# Mutating an antibody Fv against a bacterial translational repressor

The target was the cytotoxic translational repressor of a bacterial toxin-antitoxin stability system. The binding site was a largely helical surface where hydrophobic side chains lay among charged ones, bordered by strand and loop residues.

Target sequence: MYVVRLTRQAEKQKEKLPEKVKGALLFLLHEISRSGPVRGDWTNYGKLAPKRHHCHIKKGKPTYIAVWQEMGGEVRLVEITYVGTHEKAPY

Starting Fv: VH: QVQLQQSGPRLVRPSQTLSLTCAISGDSITASMTLWNWIRQSPSRGLEWLGYTKYRSSWSNDYAVSVKSRITVNPDTSRNQFTLQLNSVTPEDTALYYCARMQVLDSNLYWGQGTLVTVSS VL: QSALTQPASVSGSPGQSITISCTGTSSDFGYGDFVSWYQQHPDKAPKVLLYYVKKRASGVSSRFSGSKSGNTASLTISGLQAEDQADYHCSSLNSRLRWVFGGGTKLTVL

Backbone model:
């Protein structure tokens, strides 16, 4: 099991999401928590770095994406560092 | 319209396995962003979520901590149904059991009709 | 473990408004977005009224409204009618991404 949390900035981004996009995000968080940070069955999933991942969570105009980071230490921790439009993605 | 029809025995002896089936019509068990749940209700504990199965390229499950060691939820795509198996039951497992469809993206949680299961000698 | 706390019973007269509370910890509400309310008549399965805190399910009367402030979610029923007499349950997705339920509230229409 992984502990999944959002950064303060990602929390603010989540609150501004359309309801269906927020639902898709919560589904992604659940899957990471149970099955880990590699989500190859999500649209456009890829690694941005060895422990940094992204995928599309809702296709459309605009397309929404999430970025997450595996954190070190004793706890299997994953942080969502960005959720928002593909246009404004930090990569 | 989504409908859930439950079936299974209503009396189970202690230490045996409780087994219930939920047949789905009006939707596919592989529907996107959908959780296929088992929930039970008793006077002492109220509504209690037990677990679900879901499909996203492959099947995966999640279970409540209180039953995790004894529960299995199995999908059957060919019959468009899913089952609950709860091993090693005791009288404390006596409850009204529901299956339920939970759609994360859209409205309408759909509940089965309920099955009262009594665990006693 | 920690169930959401609801009053055991509430009552009201036809035409009045009543509010049912659902209180938990911040951990019980997790991200705070996935609060649902269900109506259950005797010998019937629960029926969803609200989800995402305040969004009404298809076909649900606008007399049912929801809100959340801090760690308390609320269901308000305005223009109370006899058929509103039922049990009402709340649920949430907790911080471990698992579903938790409230203890239920019996609404009596006098």
């Amino acid at each position: 099991m992984y502990v999944v949390r959002l950064t303060r900035q990602a929390e603010k981004q989540k609150e501004k999401l359309p309801e269906k996009v927020k639902g898709a995000l919560l589904f992604l968080l659940h899957e990471i928590s149970r099955s880990g940070p590699v989500r190859g069955d999500w649209t456009n999933y890829g690694k941005l770095a060895p422990k940094r991942h992204h995928c599309h969570i809702k296709k459309g105009k605009p397309t929404y994406i999430a970025v997450w980071q595996e954190m070190g230490g004793e706890v299997r921790l994953v942080e969502i560092t960005y959720v928002g439009t593909h246009e404004k993605a930090p990569y | 319209q989504v409908q859930l029809q439950q079936s299974g025995p209503r009396l189970v002896r202690p230490s045996q396995t409780l087994s219930l089936t939920c047949a789905i019509s009006g939707d596919s068990i592989t529907a996107s962003m959908t959780l296929w749940n088992w929930i039970r209700q008793s006077p002492s504990r109220g509504l209690e979520w037990l677990g679900y199965t879901k499909y996203r390229s492959s099947w995966s499950n999640d279970y409540a901590v209180s039953v995790k060691s004894r529960i299995t939820v199995n999908p059957d795509t060919s019959r468009n149904q899913f089952t609950l198996q709860l091993n090693s039951v005791t009288p404390e497992d006596t409850a009204l059991y529901y299956c339920a469809r939970m759609q994360v993206l859209d409205s309408n949680l759909y509940w089965g009709q309920g099955t009262l299961v009594t665990v006693s000698s | 473990q920690s169930a959401l706390t609801q009053p055991a019973s509430v009552s009201g007269s036809p035409g009045q408004s009543i509010t049912i509370s659902c209180t938990g910890t911040s951990s019980d509400f997790g991200y705070g977005d996935f609060v649902s309310w269900y109506q259950q008549h005797p010998d019937k399965a629960p029926k969803v009224l609200l989800y995402y805190v305040k969004k009404r399910a298809s076909g649900v009367s606008s007399r049912f409204s929801g809100s959340k402030s801090g760690n308390t979610a609320s269901l308000t029923i305005s223009g109370l009618q006899a058929e509103d007499q039922a049990d009402y349950h709340c649920s949430s997705l907790n911080s471990r991404l698992r579903w938790v339920f409230g203890g239920g509230t019996k609404l009596t229409v006098l």

All structures and outcomes here reflect how a predictive model saw the interface, and none was measured. Binder residues are marked VH or VL and numbered sequentially along each chain, without an antibody numbering scheme. Unmarked residues belong to the target. The starting Fv served as the first working design.

## 1. VH R56Y and VL K55Y

VH Arg56 in CDR-H2 rested against Trp42, while VL Lys55 in CDR-L2 formed a salt bridge with Glu19. Replacing both with tyrosine was predicted to destabilize the complex, so the starting Fv was retained. No reliable pose emerged. Losing the salt bridge may have contributed, but the two effects could not be separated.

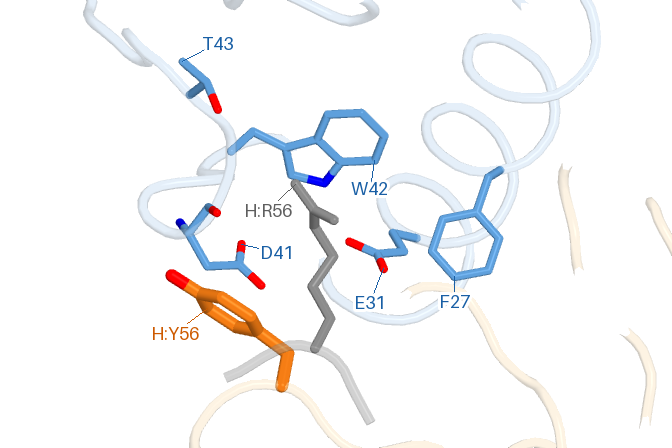
VH R56Y is overlaid on the earlier pose, with the old side chain gray, the new one orange, and target Phe27, Glu31, Asp41 and Trp42 blue. Each close-up shows one of several predicted models, with close polar atoms joined by dashes; the description keeps to bonds found in a majority of the models.

## 2. VH S60K and VL L93V

Neither VH Ser60 in CDR-H2 nor VL Leu93 in CDR-L3 touched the target consistently. The pair of mutations was predicted to stabilize the complex and entered the working design. VL Val93 now met Leu26, whereas VH Lys60 found no lasting partner. The shorter valine may have fitted better, though contacts also shifted elsewhere and neither mutation was tested alone.

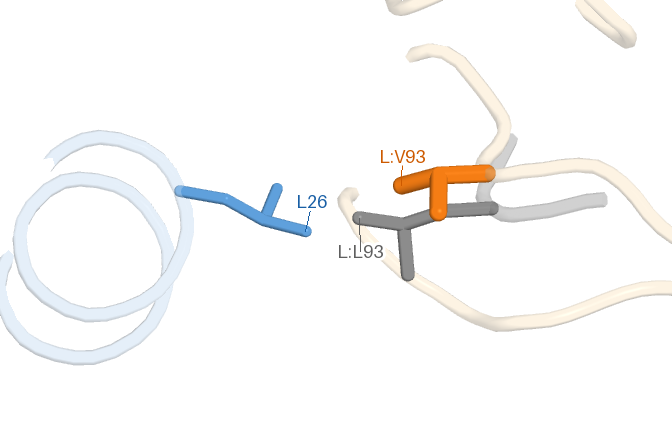
VL L93V is shown beside target Leu26.

## 3. VH R56F

In the working design, VH Arg56 lay against Phe27 and formed a salt bridge with Glu31. Phenylalanine was predicted to destabilize the complex and was dropped. Its ring touched Glu31 and Asp41 but offered these acids neither charge nor hydrogen bonds, which probably explained the loss.

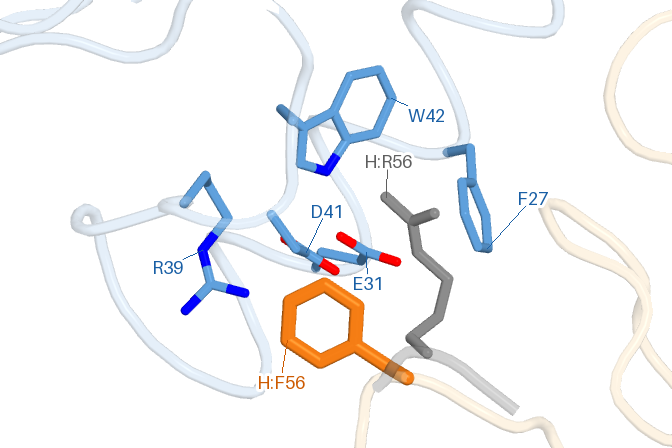
VH R56F appears among target Phe27, Glu31, Asp41 and Trp42.

## 4. VH R56Y, VL D33L and VL F34W

VH Arg56 paired with Glu31. In CDR-L1, VL Asp33 formed salt bridges with Lys14 and Lys22, and VL Phe34 touched Lys22 and Leu26. The prediction was a strongly destabilized complex, and the design was discarded. Its binding geometry was uncertain. Removing salt bridges from both chains was a plausible cause, as was the bulk of tryptophan.

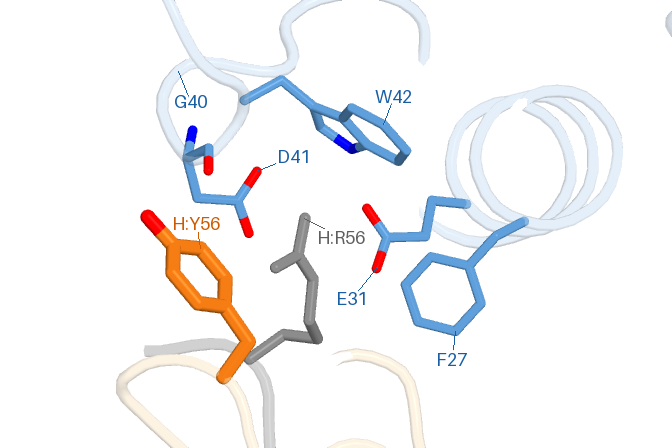
VH R56Y is superimposed on the earlier pose near target Phe27, Glu31, Asp41 and Trp42.

## 5. VH M33L

VH Met33 in CDR-H1 nestled against Phe27 and Trp42. Leucine was predicted to destabilize the complex severely, so methionine stayed. The model could not place this Fv with confidence. Perhaps branched leucine fitted the aromatic rings less well than flexible methionine, despite their similar hydrophobicity.

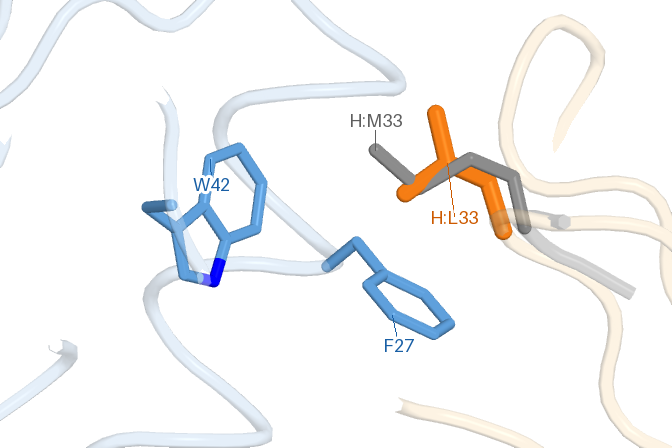
VH M33L is shown with target Phe27 and Trp42.

## 6. VH K54Y and VH R56H

VH Lys54 and VH Arg56 in CDR-H2 each touched Phe27 and formed a salt bridge with Glu31. Together, the mutations were predicted to stabilize the complex, and both were carried forward. VH Tyr54 hydrogen-bonded to His30 and Glu31. VH His56 contacted Phe27, Glu31 and Trp42 and hydrogen-bonded to the Asp41 backbone, while VH Lys60 took over the Glu31 salt bridge. Polar rings likely suited this patch because they could serve both its aromatic and its acidic residues.

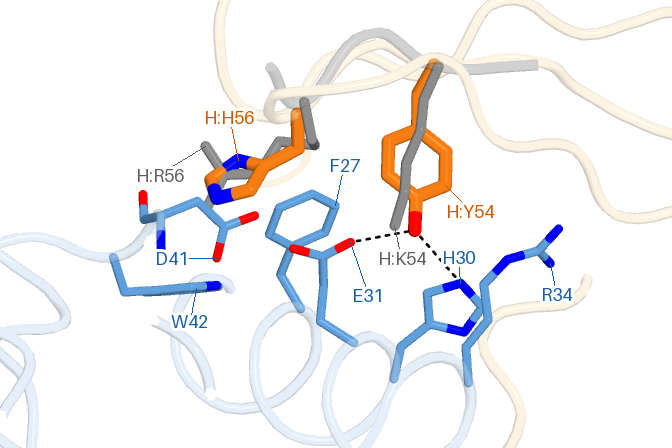
VH K54Y and VH R56H appear with target Phe27, His30, Glu31, Asp41 and Trp42.

## 7. VH S57L and VL Y31H

VH Ser57 in CDR-H2 hydrogen-bonded to Asp41, and VL Tyr31 in CDR-L1 leaned on Leu6, Leu26 and Leu29. These substitutions were predicted to destabilize the complex and were set aside. VH Leu57 touched Asp41 without the hydrogen bond, while VL His31 engaged Lys14 but none of the leucines. Either loss could have been responsible.

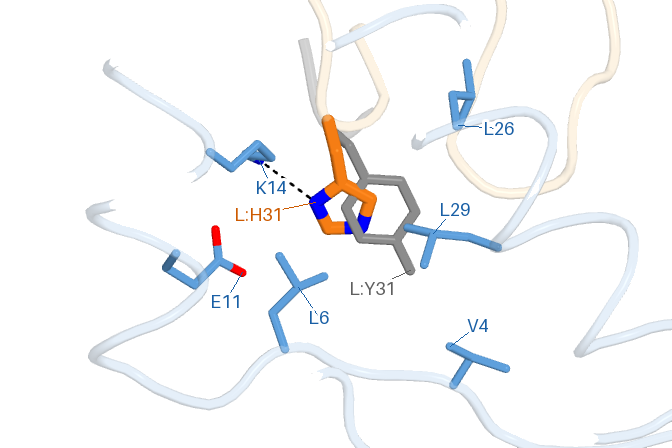
VL Y31H is shown near target Leu6, Lys14, Leu26 and Leu29.

## 8. VH S57N

VH Ser57, the hydrogen-bond partner of Asp41, was next changed alone. With asparagine the predicted complex was destabilized, and serine was retained. The new side chain reached Asp41 but made no hydrogen bond, suggesting that polarity was insufficient without suitable size and geometry.

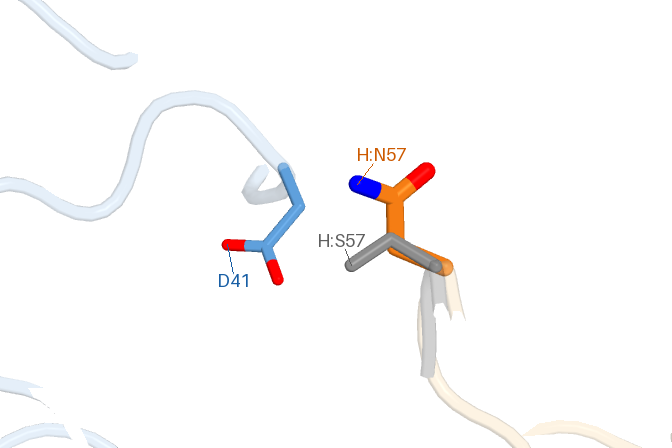
VH S57N is drawn beside target Asp41.

## 9. VH H56N and VH K60R

VH His56 spanned Phe27, Glu31, Asp41 and Trp42, while VH Lys60 paired with Glu31 and touched Arg34. The mutations were predicted to destabilize the complex, leaving the working design unchanged. VH Asn56 hydrogen-bonded to both acids and VH Arg60 formed salt bridges with them. These gains were apparently outweighed, perhaps because VH Asn56 missed the aromatic rings and VH Ser57 lost Asp41.

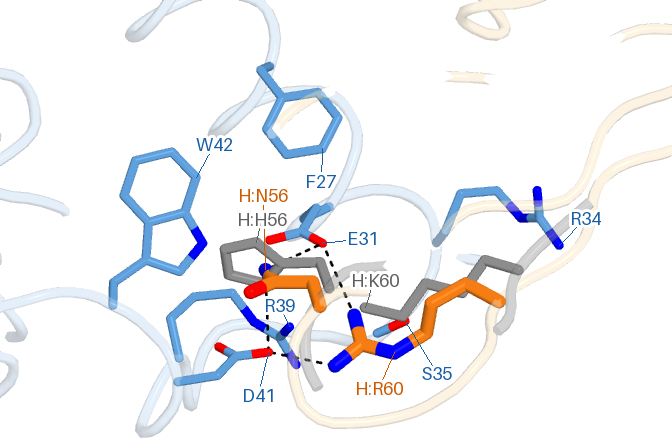
VH H56N and VH K60R appear among target Phe27, Glu31, Arg34, Asp41 and Trp42.

## 10. VH M33P and VH H56K

VH Met33 touched Ala24, Phe27 and Trp42, sharing both rings with VH His56. Predicted stability was essentially unchanged, and neither mutation was adopted. VH Pro33 kept only Phe27. VH Lys56 preserved histidine's packing without its backbone hydrogen bond, and its charge may have compensated near the acids. The contacts did not explain why proline was tolerated here when leucine earlier was not.

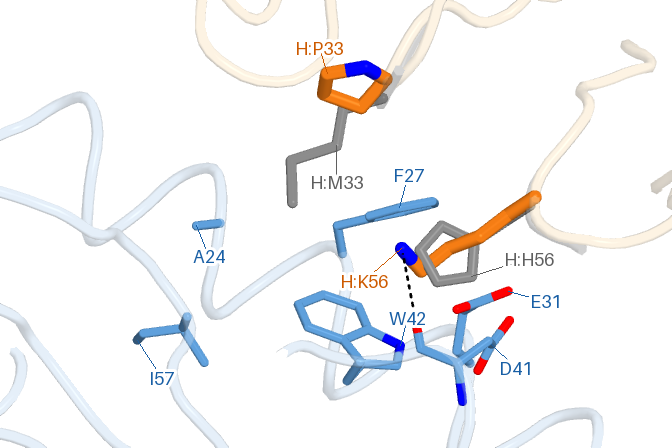
VH M33P and VH H56K are shown with target Ala24, Phe27, Glu31, Asp41 and Trp42.

## 11. VH Y54R, VH K60R and VH N61V

Within CDR-H2, VH Tyr54 hydrogen-bonded to His30 and Glu31, VH Lys60 paired with Glu31, and the VH Asn61 backbone bonded to Arg34. A large destabilization was predicted, and the design was rejected. VH Arg54 formed a salt bridge with Glu31 but lost His30, VH Arg60 traded Glu31 for Ser35 while remaining near the like-charged Arg39, and VH Val61 made no persistent contact. Disruption of this polar network probably accounted for the result.

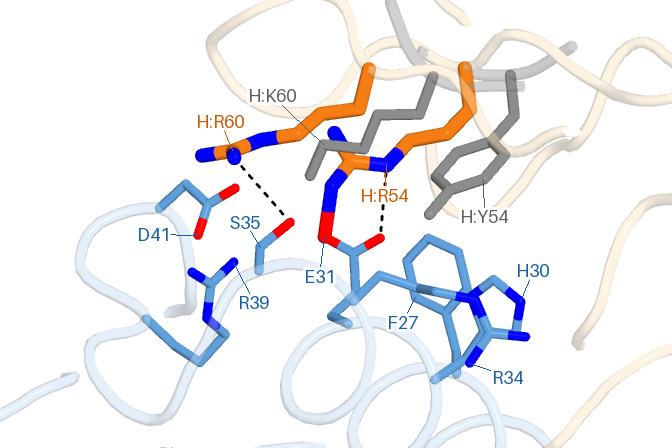
VH Y54R and VH K60R appear near target His30, Glu31, Arg34, Ser35 and Arg39.

## 12. VL Y31I

VL Tyr31 contacted Leu6, Leu26 and Leu29, and its backbone hydrogen-bonded to Lys14. Isoleucine was predicted to stabilize the complex and joined the working design. It packed against Lys14, Leu26 and Leu29, and VH His56 gained a hydrogen bond to Glu31. A compact aliphatic side chain seemed to suit this leucine-rich patch, even without the Leu6 contact or backbone bond.

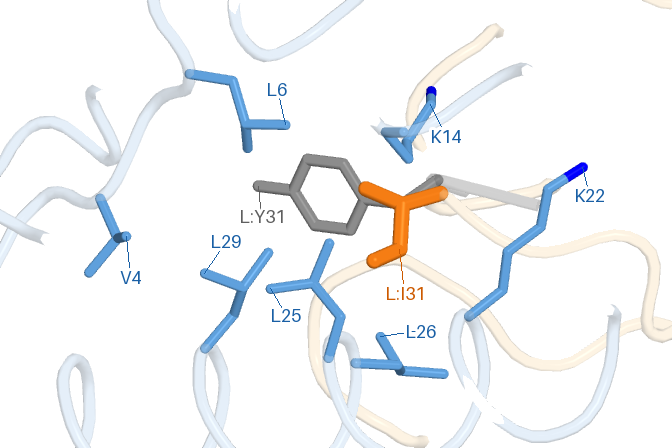
VL Y31I is shown among target Val4, Leu6, Lys14, Leu26 and Leu29.

## 13. VL R96G

VL Arg96 in CDR-L3 hydrogen-bonded to His30 through its backbone. Glycine destabilized the modelled complex and was not kept. It had no steady contact, and VL Ile31 lost Leu26 while VL Leu97 lost Phe27. Glycine can make the same backbone bond, so added loop flexibility was a possible explanation.

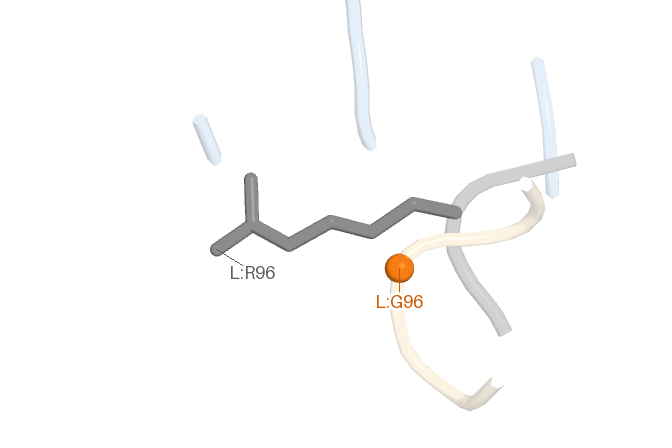
VL R96G is shown with the old binder overlaid on the new pose and no target residue close enough to draw.

## 14. VH V104S, VL Y52W and VL L97P

VH Val104 in CDR-H3 touched Gly23, VL Tyr52 in CDR-L2 touched Glu19, and VL Leu97 in CDR-L3 lay against Leu26, Phe27 and His30. The combination was predicted to stabilize the complex and became the working design. VH Ser104 kept Gly23, VL Trp52 covered Glu19, Lys22, Gly23 and Leu26, and VL Pro97 met His30, Ser33 and Arg34. Elsewhere, VH Tyr52 replaced VH Tyr54 on His30, and VH Lys60 lost its salt bridge. Tryptophan's broader coverage may have helped, but its effect was not isolated.

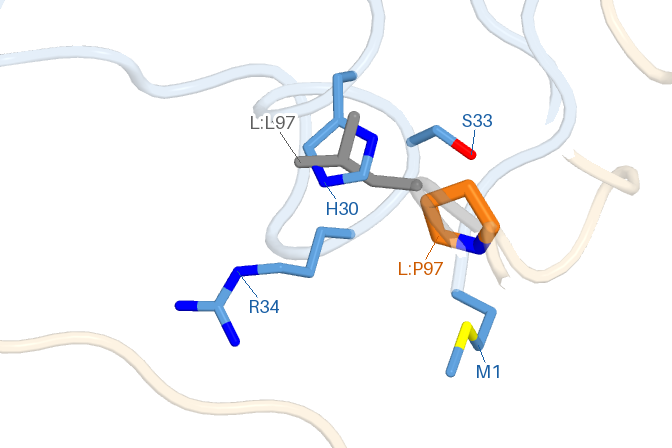
VL L97P appears near target Met1, His30, Ser33 and Arg34, with the old binder overlaid on the new pose.

## 15. VH S57G and VL F34N

VH Ser57 now only grazed Asp41, and VL Phe34 rested on Leu26. The pair was about neutral for predicted stability, so the working design stood. VH Gly57 and VL Asn34 just brushed those same partners, suggesting that neither original side chain was essential in this pose.

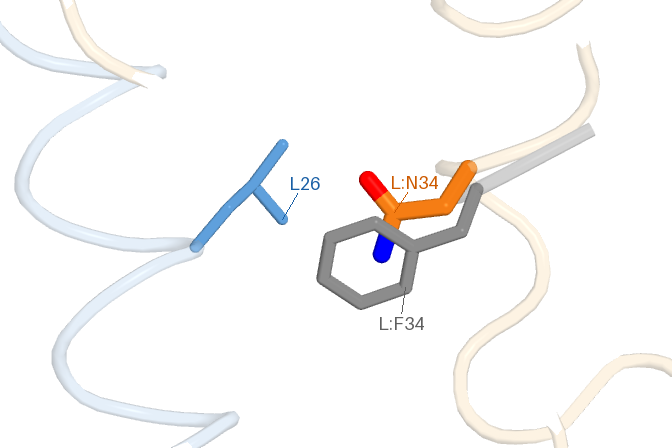
VL F34N is drawn beside target Leu26.

## 16. VL P97S

VL Pro97 sat against His30, Ser33 and Arg34. Serine left predicted stability much the same and was not carried forward. Its hydrogen bond to Ser33 may have offset the lost packing, which included the contacts of VL Ile31 with Val4 and Leu29.

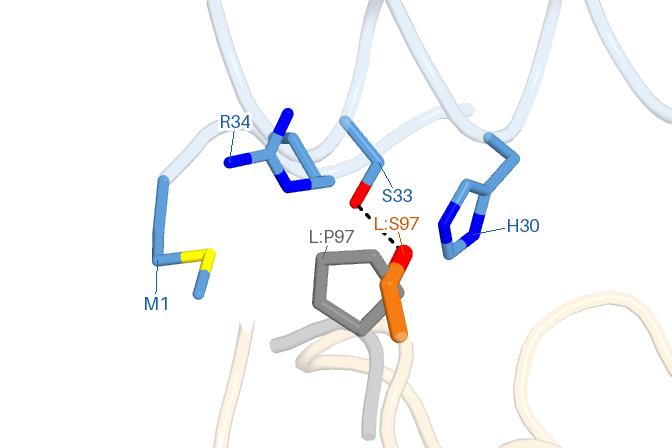
VL P97S is shown with target Met1, His30, Ser33 and Arg34.

## 17. VH S104V and VL W52Y

VH Ser104 touched Gly23, while VL Trp52 stretched from Glu19 to Leu26. Restoring both starting residues was predicted to destabilize the complex sharply, and neither reversion was kept. VH Val104 added contacts with Leu26 and Phe27, but VL Tyr52 reached only Glu19. This pointed to tryptophan's coverage as valuable, although valine could also have disturbed the fit.

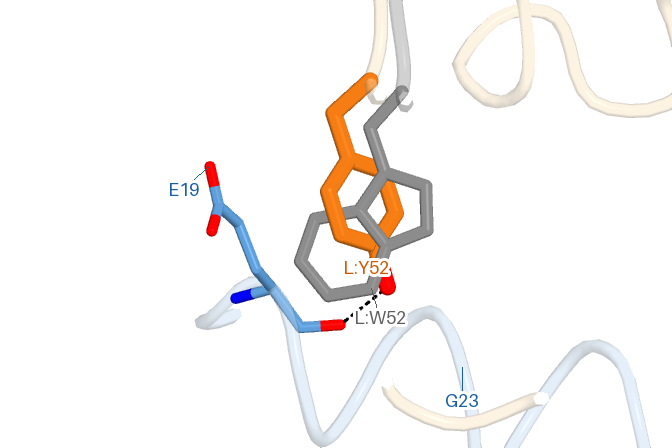
VL W52Y appears beside target Glu19 and Gly23, with the old binder overlaid on the new pose.

## The best design and what the target favored

Design 14 was the best overall, with a complex predicted to be far more stable than the starting one. It carried VH K54Y, R56H, S60K and V104S, together with VL Y31I, Y52W, L93V and L97P.

Final Fv: VH: QVQLQQSGPRLVRPSQTLSLTCAISGDSITASMTLWNWIRQSPSRGLEWLGYTYYHSSWKNDYAVSVKSRITVNPDTSRNQFTLQLNSVTPEDTALYYCARMQSLDSNLYWGQGTLVTVSS VL: QSALTQPASVSGSPGQSITISCTGTSSDFGIGDFVSWYQQHPDKAPKVLLYWVKKRASGVSSRFSGSKSGNTASLTISGLQAEDQADYHCSSVNSRPRWVFGGGTKLTVL

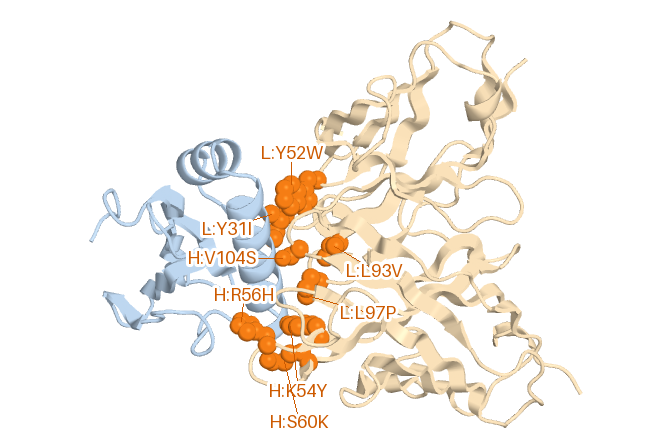
The final complex is shown with the target pale blue, the binder pale orange, and side chains that differ from the start as orange spheres.

Around Phe27, Glu31, Asp41 and Trp42, the predictions favored side chains that combined packing with polar bonding, notably VH Tyr54 with VH His56, alongside flexible VH Met33. Near Leu26 and Leu29 they favored aliphatic VL Ile31. From Glu19 to Leu26 they preferred broad VL Trp52 paired with small VH Ser104. The best design also retained VH Tyr52 on His30 and complementary charges, with VL Asp33 facing Lys14 and Lys22 and VL Lys55 facing Glu19. VL positions 34 and 97 appeared more tolerant.

Single mutations argued against leucine at VH 33, phenylalanine at VH 56, asparagine at VH 57 and glycine at VL 96. Combined mutations suggested further caution about removing several salt bridges without replacement, or giving up aromatic packing for polar bonds alone.